Side-chain requirements for an antibody against integration host factor subunit beta

The site on bacterial integration host factor subunit beta poses a problem of polar recognition. Two helices and their connecting loop present mixed charges, backbone groups and a few nonpolar side chains, so an antibody Fv must replace bound water with well-placed partners. All structures and binding effects here are computed and may be mistaken.

Target: MNHRELAEEIRKNHGLSWAESSRILETVIETIREQLKQGHLVRLRNFGTFQARKSHGKIRAKFNASKNFFEL

Starting Fv: VH: EVQLQQSGAELVKAGASVKLSCPASGLSIFYRAVHWVKQRPEQGLEWIGRIFAPIGTTKFDPKFQGKATITADTSSNTAYLQLSSLTSEDTAVYYCARLGVGNRMYWGQGTTLTVSS VL: DIQMTQSSSSFSVSLGDRVTITCKATEDIGGYLAWYQQKPGSAPRLLISGASTLLTGVPSRFSGSGSGKDYTLSITSLQTEDVATYYCQQDYSDVWTFGGGTKLEIK

Co-folded model of the target and the binder:
Amino acid sequence: MNHRELAEEIRKNHGLSWAESSRILETVIETIREQLKQGHLVRLRNFGTFQARKSHGKIRAKFNASKNFFEL
Amino acid sequence: EVQLQQSGAELVKAGASVKLSCPASGLSIFYRAVHWVKQRPEQGLEWIGRIFAPIGTTKFDPKFQGKATITADTSSNTAYLQLSSLTSEDTAVYYCARLGVGNRMYWGQGTTLTVSS
Amino acid sequence: DIQMTQSSSSFSVSLGDRVTITCKATEDIGGYLAWYQQKPGSAPRLLISGASTLLTGVPSRFSGSGSGKDYTLSITSLQTEDVATYYCQQDYSDVWTFGGGTKLEIK
């Protein structure tokens, strides 16, 4: 499943236009990216946590699923 | 069963305003956009706009900007269309429509608005 | 805004005919096109979404196709209950637009 297919799920499940659905998905993605660039965590309830960490002088993004990720 | 029970026919004088209602049963209007569509006698369908309650946003066809206002009351599960400065061009049937489960589109029965001089 | 054009406003048809209704957009809408059926005195009924996805409960004699700017609705073996007006509608852009409609009439 790719970016277009994710935006399509928003469109068909909420009765929105393609253009608006694509912008919503882009906003979520860019918000997560920007928070991690500032050194902040992004914690999504019942889903997991995004964070940036340094390793060997490189910055990497990391996702840790919540303990109930597969139970929902 | 999902049902959109639109308000009854309206006869209103030119220059006045009217507020049409679209109460829904079965499913909450909160998570799905509610659309409004106009159809003049013997004419085609015209999209007016929609409201998406989770974000609290509306979108309109530019020709209805300033004419139409769309609101929602999630506690009563009702969407509203308000039309201002009524003219004979506003005489039409007004439908509300909402996406339901399985990509089904549910339509109200329509409200007939007649604008008199 | 994206304008939707249905080239024919009406067709005279016979029961059992194969009928094809066309719809053209002023720009590429990526297949984000719906087809509606409307009978006199009734609200529109959604038949097809996403250009070709038939909704549950719609007879299999209905089909949709197309891409880019050009789309079609086909009815094979026309039935009495298929006599109606058909509208295309794009949900690609924030401003949804309908075509002008194509009315089917029995000869």

Numbering is sequential along each chain. Antibody residues are labelled heavy-chain or light-chain; unlabelled residues belong to the target. Each design is made from and compared with the reference, the best design so far.

1. The first design combines heavy-chain A33V + light-chain Y32W. The alanine pairs backbones with His14, while the tyrosine hydrogen-bonds to Arg4 and lies against Arg11 and Trp18. Predicted binding is far weaker. No reliable complex emerges; either larger side chain may crowd the interface.

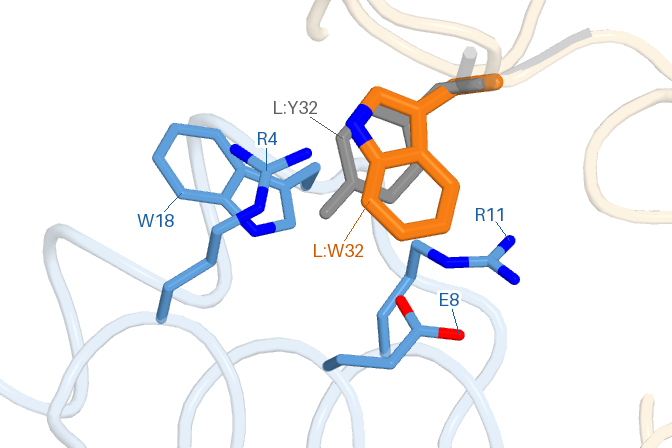
Light-chain Y32W beside Arg4, Arg11 and Trp18, with the old side chain gray, the new one orange and target residues blue. Here and below, any dashes link polar atoms that lie close in one sampled model; a bond that most other predictions lack is treated as absent in the text.

2. Heavy-chain F52I + L99F replaces a ring touching His14 and Leu16 and a leucine covering Asn13 through Gly15. Predicted binding is essentially unchanged. The isoleucine retains only Leu16 and the phenylalanine only Gly15, but a new hydrogen bond from the heavy-chain Gly102 backbone to Asn13 may compensate.

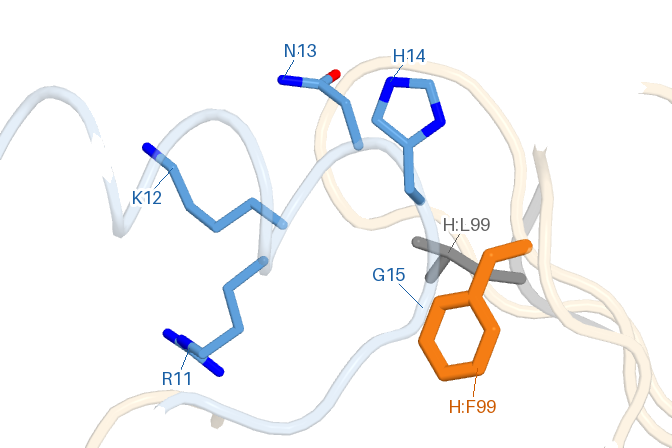
Heavy-chain L99F beside Asn13, His14 and Gly15.

3. In light-chain S93R + D94N, the serine grazes Ser17 and Ala19, while the aspartate hydrogen-bonds to Ser17 and the Glu20 backbone and forms a salt bridge with Arg23. The calculation strongly disfavors the pair and finds no dependable pose. Trading negative for positive charge near Arg23 is a plausible cause.

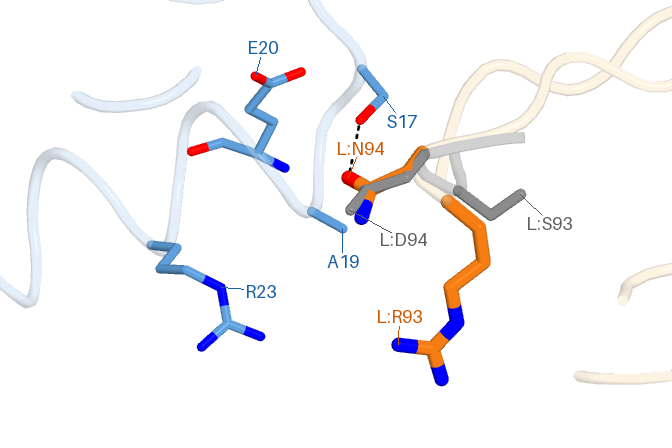
Light-chain S93R + D94N near Ser17, Glu20 and Arg23.

4. Heavy-chain Y31T + light-chain Y32R removes two tyrosines, the first bonded through its backbone to His14, the second contacting Arg4, Arg11 and Trp18. Predicted affinity is lower. The arrangement is uncertain, so repulsion between the new arginine and the target's arginines remains conjecture.

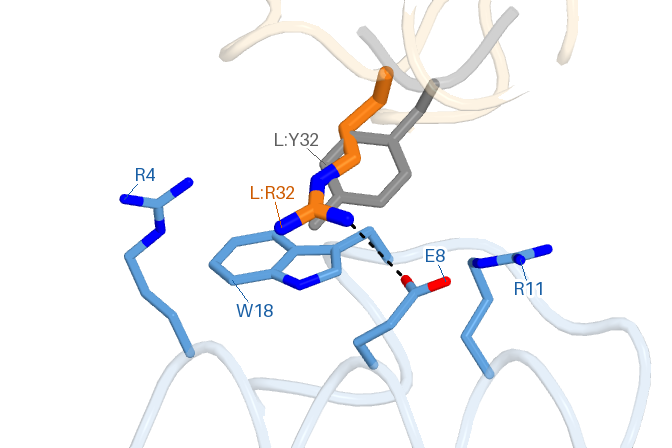
Light-chain Y32R near Arg4, Arg11 and Trp18.

5. Heavy-chain F52I + light-chain Y92D alters the ring on His14 and Leu16 and a tyrosine that rests on Trp18 and pairs backbones with Trp18 and Ala19. The design is predicted to bind much worse, with no credible pose. Since the isoleucine is tolerated in design 2, suspicion falls on placing a carboxylate against the tryptophan.

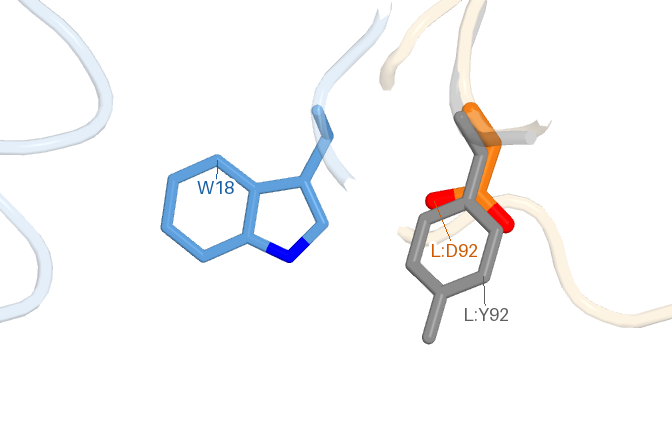
Light-chain Y92D beside Trp18.

6. Heavy-chain N103D + light-chain W96F changes residues that only brush Lys12 and the Gly15 to Ser17 loop, respectively. Predicted binding is improved, and this design becomes the reference. The phenylalanine settles against Ser17 and heavy-chain Ala33 against Gly15, while the aspartate makes no lasting contact. Closer seating of the loop may contribute, though neither substitution is isolated.

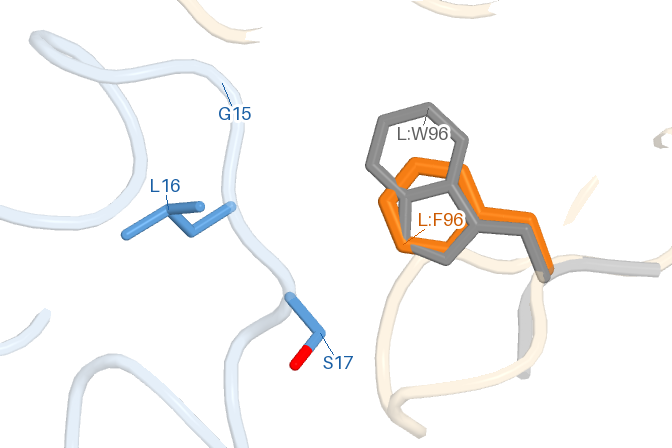
Light-chain W96F beside Gly15, Leu16 and Ser17.

7. Heavy-chain Y31Q + A33P affects two residues whose backbones bond to His14, the alanine also touching Gly15. Predicted affinity is far lower, and no pose can be trusted. Proline lacks an amide hydrogen and, like valine in design 1, is bulkier than alanine, suggesting little room here.

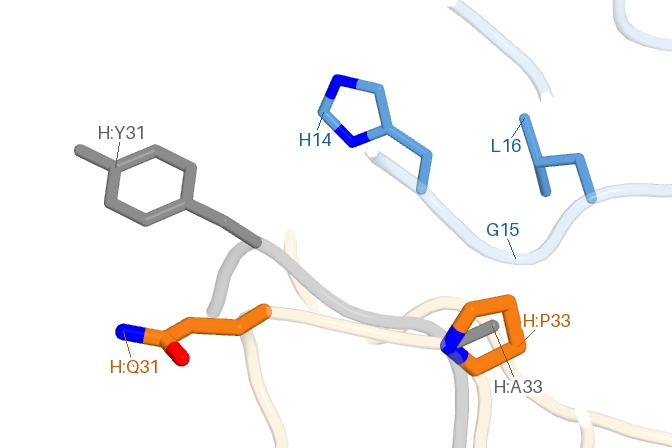
Heavy-chain Y31Q + A33P near His14, Gly15 and Leu16.

8. Heavy-chain F52Y + light-chain D94Y + F96S alters, in order, the contacts with His14 and Leu16, with Ser17, Glu20 and Arg23, and with Ser17. The combination is heavily disfavored by the calculation. Without a reliable structure the cause is unresolved, although the Arg23 salt bridge is again forfeited.

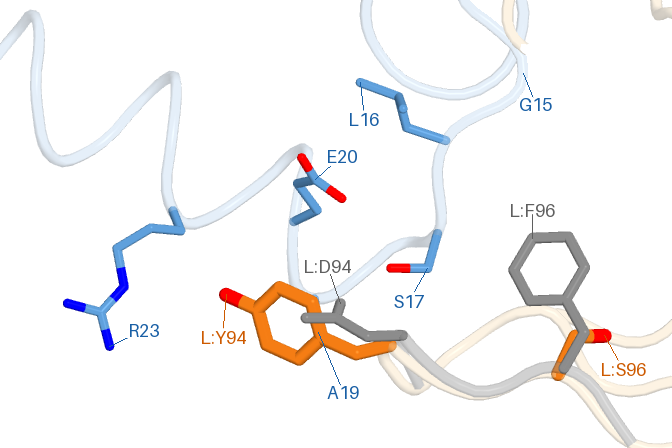
Light-chain D94Y + F96S near Leu16, Ser17, Glu20 and Arg23.

9. In heavy-chain L99A + V101R + light-chain Y32H, the leucine now scarcely reaches Gly15, the valine has no steady partner, and the tyrosine covers Arg11 and Trp18. Predicted binding is stronger, giving a new reference. The histidine keeps Trp18, while the alanine and arginine make only glancing contacts. The gain may be indirect: heavy-chain Asp103 forms a salt bridge with Arg11 despite nearby Glu8, and the heavy-chain Gly102 backbone bonds to Asn13. Light-chain Tyr92 loses its backbone bond to Trp18.

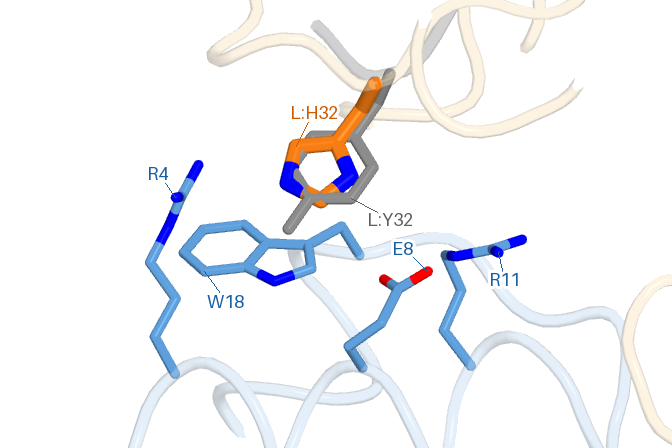
Light-chain Y32H near Arg11 and Trp18.

10. Heavy-chain G102N + light-chain F96T replaces a glycine whose backbone bonds to Lys12 and Asn13 and the ring against Ser17. Predicted affinity is about the same. Both bonds survive, as backbone interactions can. The threonine hardly reaches Ser17, a loss perhaps offset by heavy-chain Arg50 meeting Leu16.

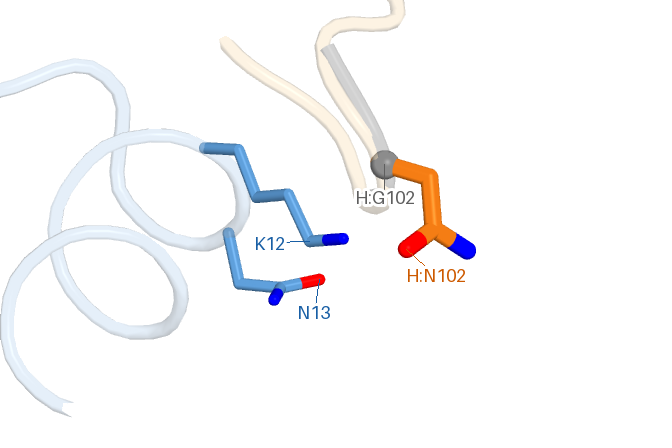
Heavy-chain G102N beside Lys12 and Asn13.

11. Heavy-chain R32E + light-chain Y92N changes an arginine bonded to the Asn13 backbone and the tyrosine contacting Trp18 and Ala19. The calculation shows no clear preference. The glutamate bonds to His14 instead, and the asparagine keeps the Ala19 backbone bond while losing Trp18. A neutral amide thus seems more acceptable than the aspartate of design 5.

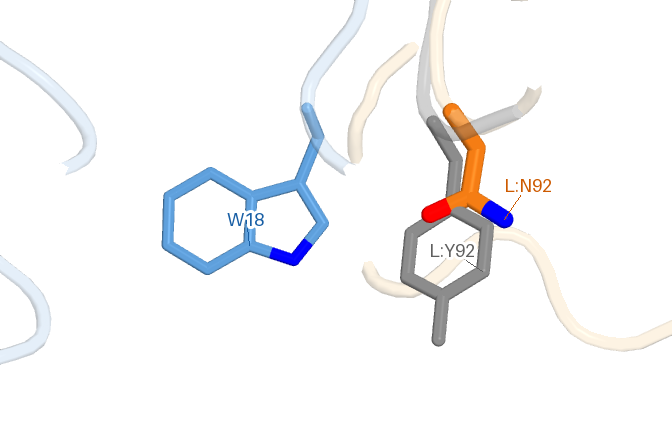
Light-chain Y92N beside Trp18.

12. Heavy-chain F52E + light-chain D94G removes the ring on His14 and Leu16 and the aspartate linking Ser17 and Arg23. Predicted binding is reduced. The glutamate bonds to His14 and still touches Leu16, but glycine cannot replace the aspartate's interactions, and backbone bonds elsewhere to Lys12 and Arg4 disappear. The lost salt bridge probably matters, consistent with designs 3 and 8.

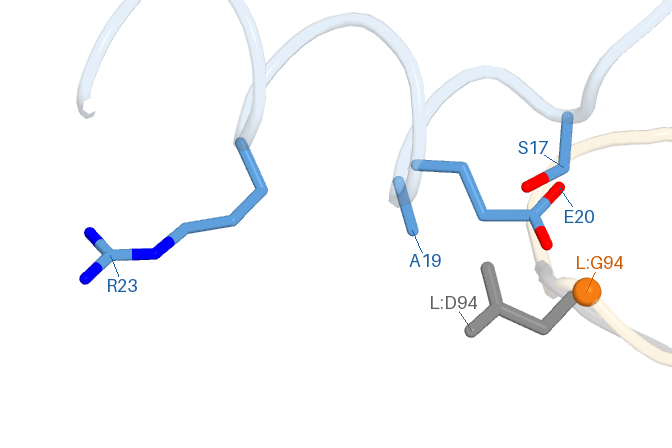
Light-chain D94G near Ser17, Glu20 and Arg23.

13. Heavy-chain R101D + G102N + light-chain H32K changes a marginal neighbor of Lys12 and Asn13, the glycine bonded to both, and the histidine on Trp18. Predicted binding is unchanged. The heavy-chain contacts persist despite the charge reversal. The lysine keeps Trp18 and pairs with Glu8, perhaps balancing a lost bond between light-chain Gly30 and Arg4. Positive charge alone therefore seems not to explain design 4.

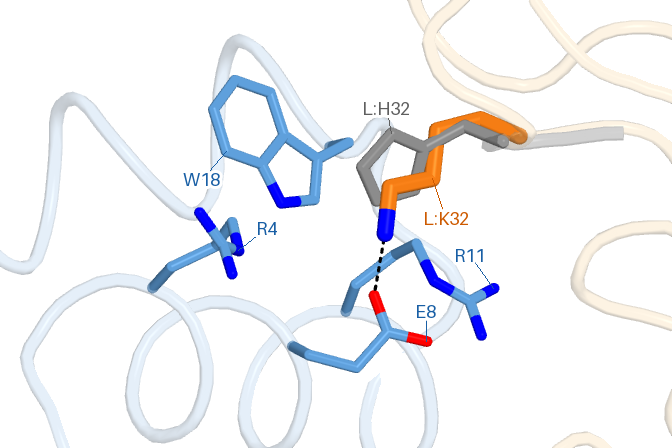
Light-chain H32K near Glu8 and Trp18.

14. Heavy-chain G102V + light-chain D91S alters the same glycine and an aspartate that pairs with Arg11 and the Trp18 backbone. The design is predicted to bind about equally well. Both positions keep their backbone bonds. The salt bridge is lost, but heavy-chain Asp103 may be partner enough for Arg11.

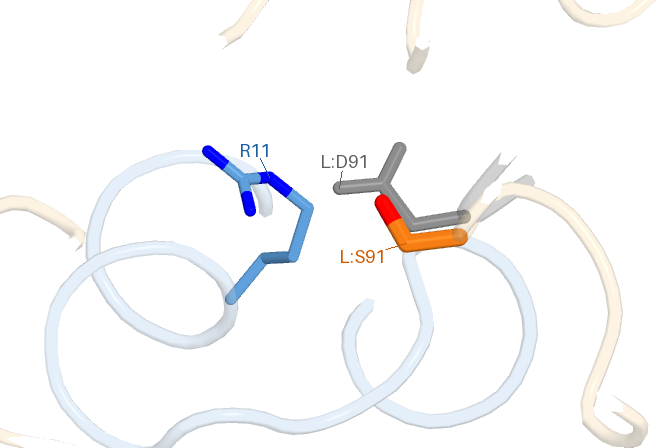
Light-chain D91S beside Arg11.

15. Heavy-chain Y31D + light-chain G30E replaces residues whose backbones bond to His14 and Arg4, respectively. Predicted affinity is higher, and the design becomes the reference. The glutamate forms a salt bridge with Arg4, whereas the aspartate only skims His14. Heavy-chain Arg32 now rests on His14 and light-chain Phe96 on Leu16, so both charge pairing and packing may contribute.

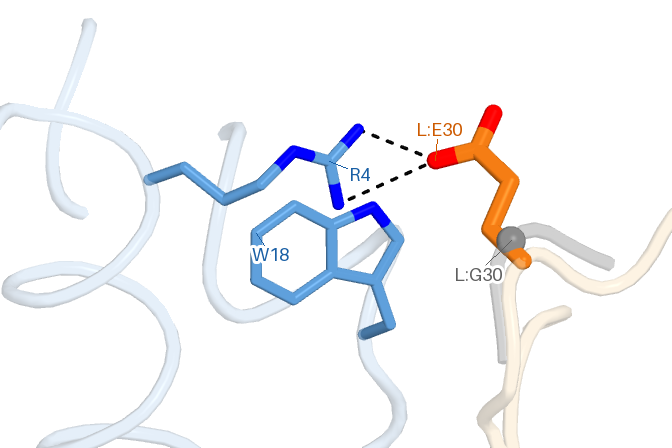
Light-chain G30E near Arg4 and Trp18.

16. In heavy-chain G100N + D103S + light-chain F96M, the glycine grazes Lys12 through His14, the aspartate engages Arg11 and Lys12, and the ring covers Leu16 and Ser17. Predicted binding is weaker. The methionine preserves the ring's contacts and the asparagine stays peripheral. The serine offers Arg11 only a hydrogen bond, making lost charge a likely cause, though replacing glycine could also strain the antibody loop.

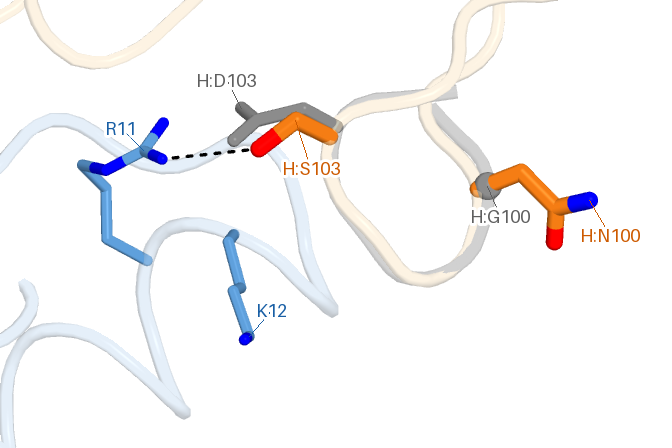
Heavy-chain G100N + D103S beside Arg11 and Lys12.

17. Heavy-chain G102N + light-chain E30Q + F96W alters the partners of Lys12 and Asn13, of Arg4, and of Leu16 and Ser17. Predicted affinity is little changed. The asparagine keeps both backbone bonds, the glutamine hydrogen-bonds to Arg4, and the tryptophan extends to Gly15. Neither the Arg4 salt bridge nor the smaller ring appears essential.

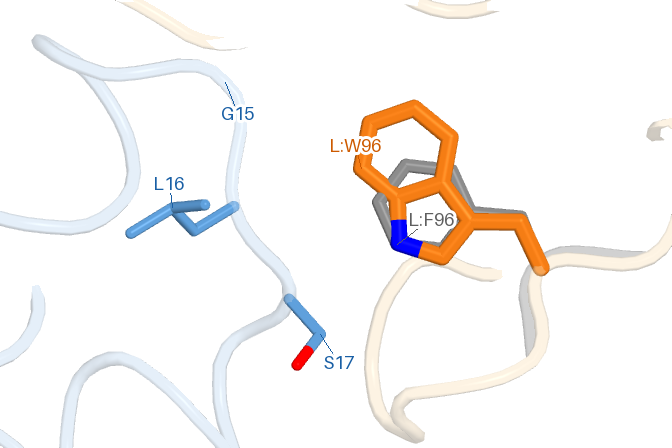
Light-chain F96W beside Gly15, Leu16 and Ser17.

Design 15 is the best overall, carrying heavy-chain Y31D + L99A + V101R + N103D and light-chain G30E + Y32H + W96F. It is predicted to bind far better than the starting Fv, with moderate confidence in the modelled interface.

Final Fv: VH: EVQLQQSGAELVKAGASVKLSCPASGLSIFDRAVHWVKQRPEQGLEWIGRIFAPIGTTKFDPKFQGKATITADTSSNTAYLQLSSLTSEDTAVYYCARAGRGDRMYWGQGTTLTVSS VL: DIQMTQSSSSFSVSLGDRVTITCKATEDIEGHLAWYQQKPGSAPRLLISGASTLLTGVPSRFSGSGSGKDYTLSITSLQTEDVATYYCQQDYSDVFTFGGGTKLEIK

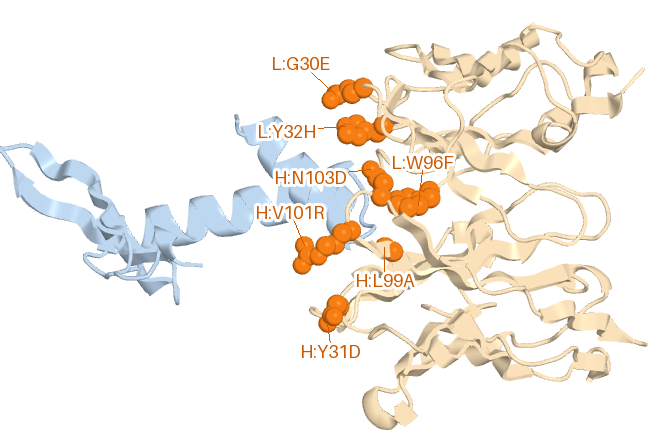
The whole final complex, with the target pale blue, the antibody pale orange and side chains differing from the start as orange spheres.

The predictions favor a binder that grips the target backbone from Lys12 to Ala19 and pairs the flanking charges. Heavy-chain Ala33, His35 and Gly102 and light-chain Asp91 and Tyr92 supply much of that grip. Carboxylates are favored at light-chain 94 for Arg23 and heavy-chain 103 for Arg11, while Arg4 accepts glutamate or glutamine at light-chain 30. Heavy-chain Arg50 pairs with Glu20, though it is never varied. Leu16 is well served by nonpolar side chains at heavy-chain 52 and light-chain 96, and Trp18 by histidine or lysine at light-chain 32. Since substitutions always come in combination, the cautions are inferences: avoid enlarging heavy-chain Ala33, removing either favored carboxylate, or placing aspartate at light-chain 92 or tryptophan or arginine at light-chain 32.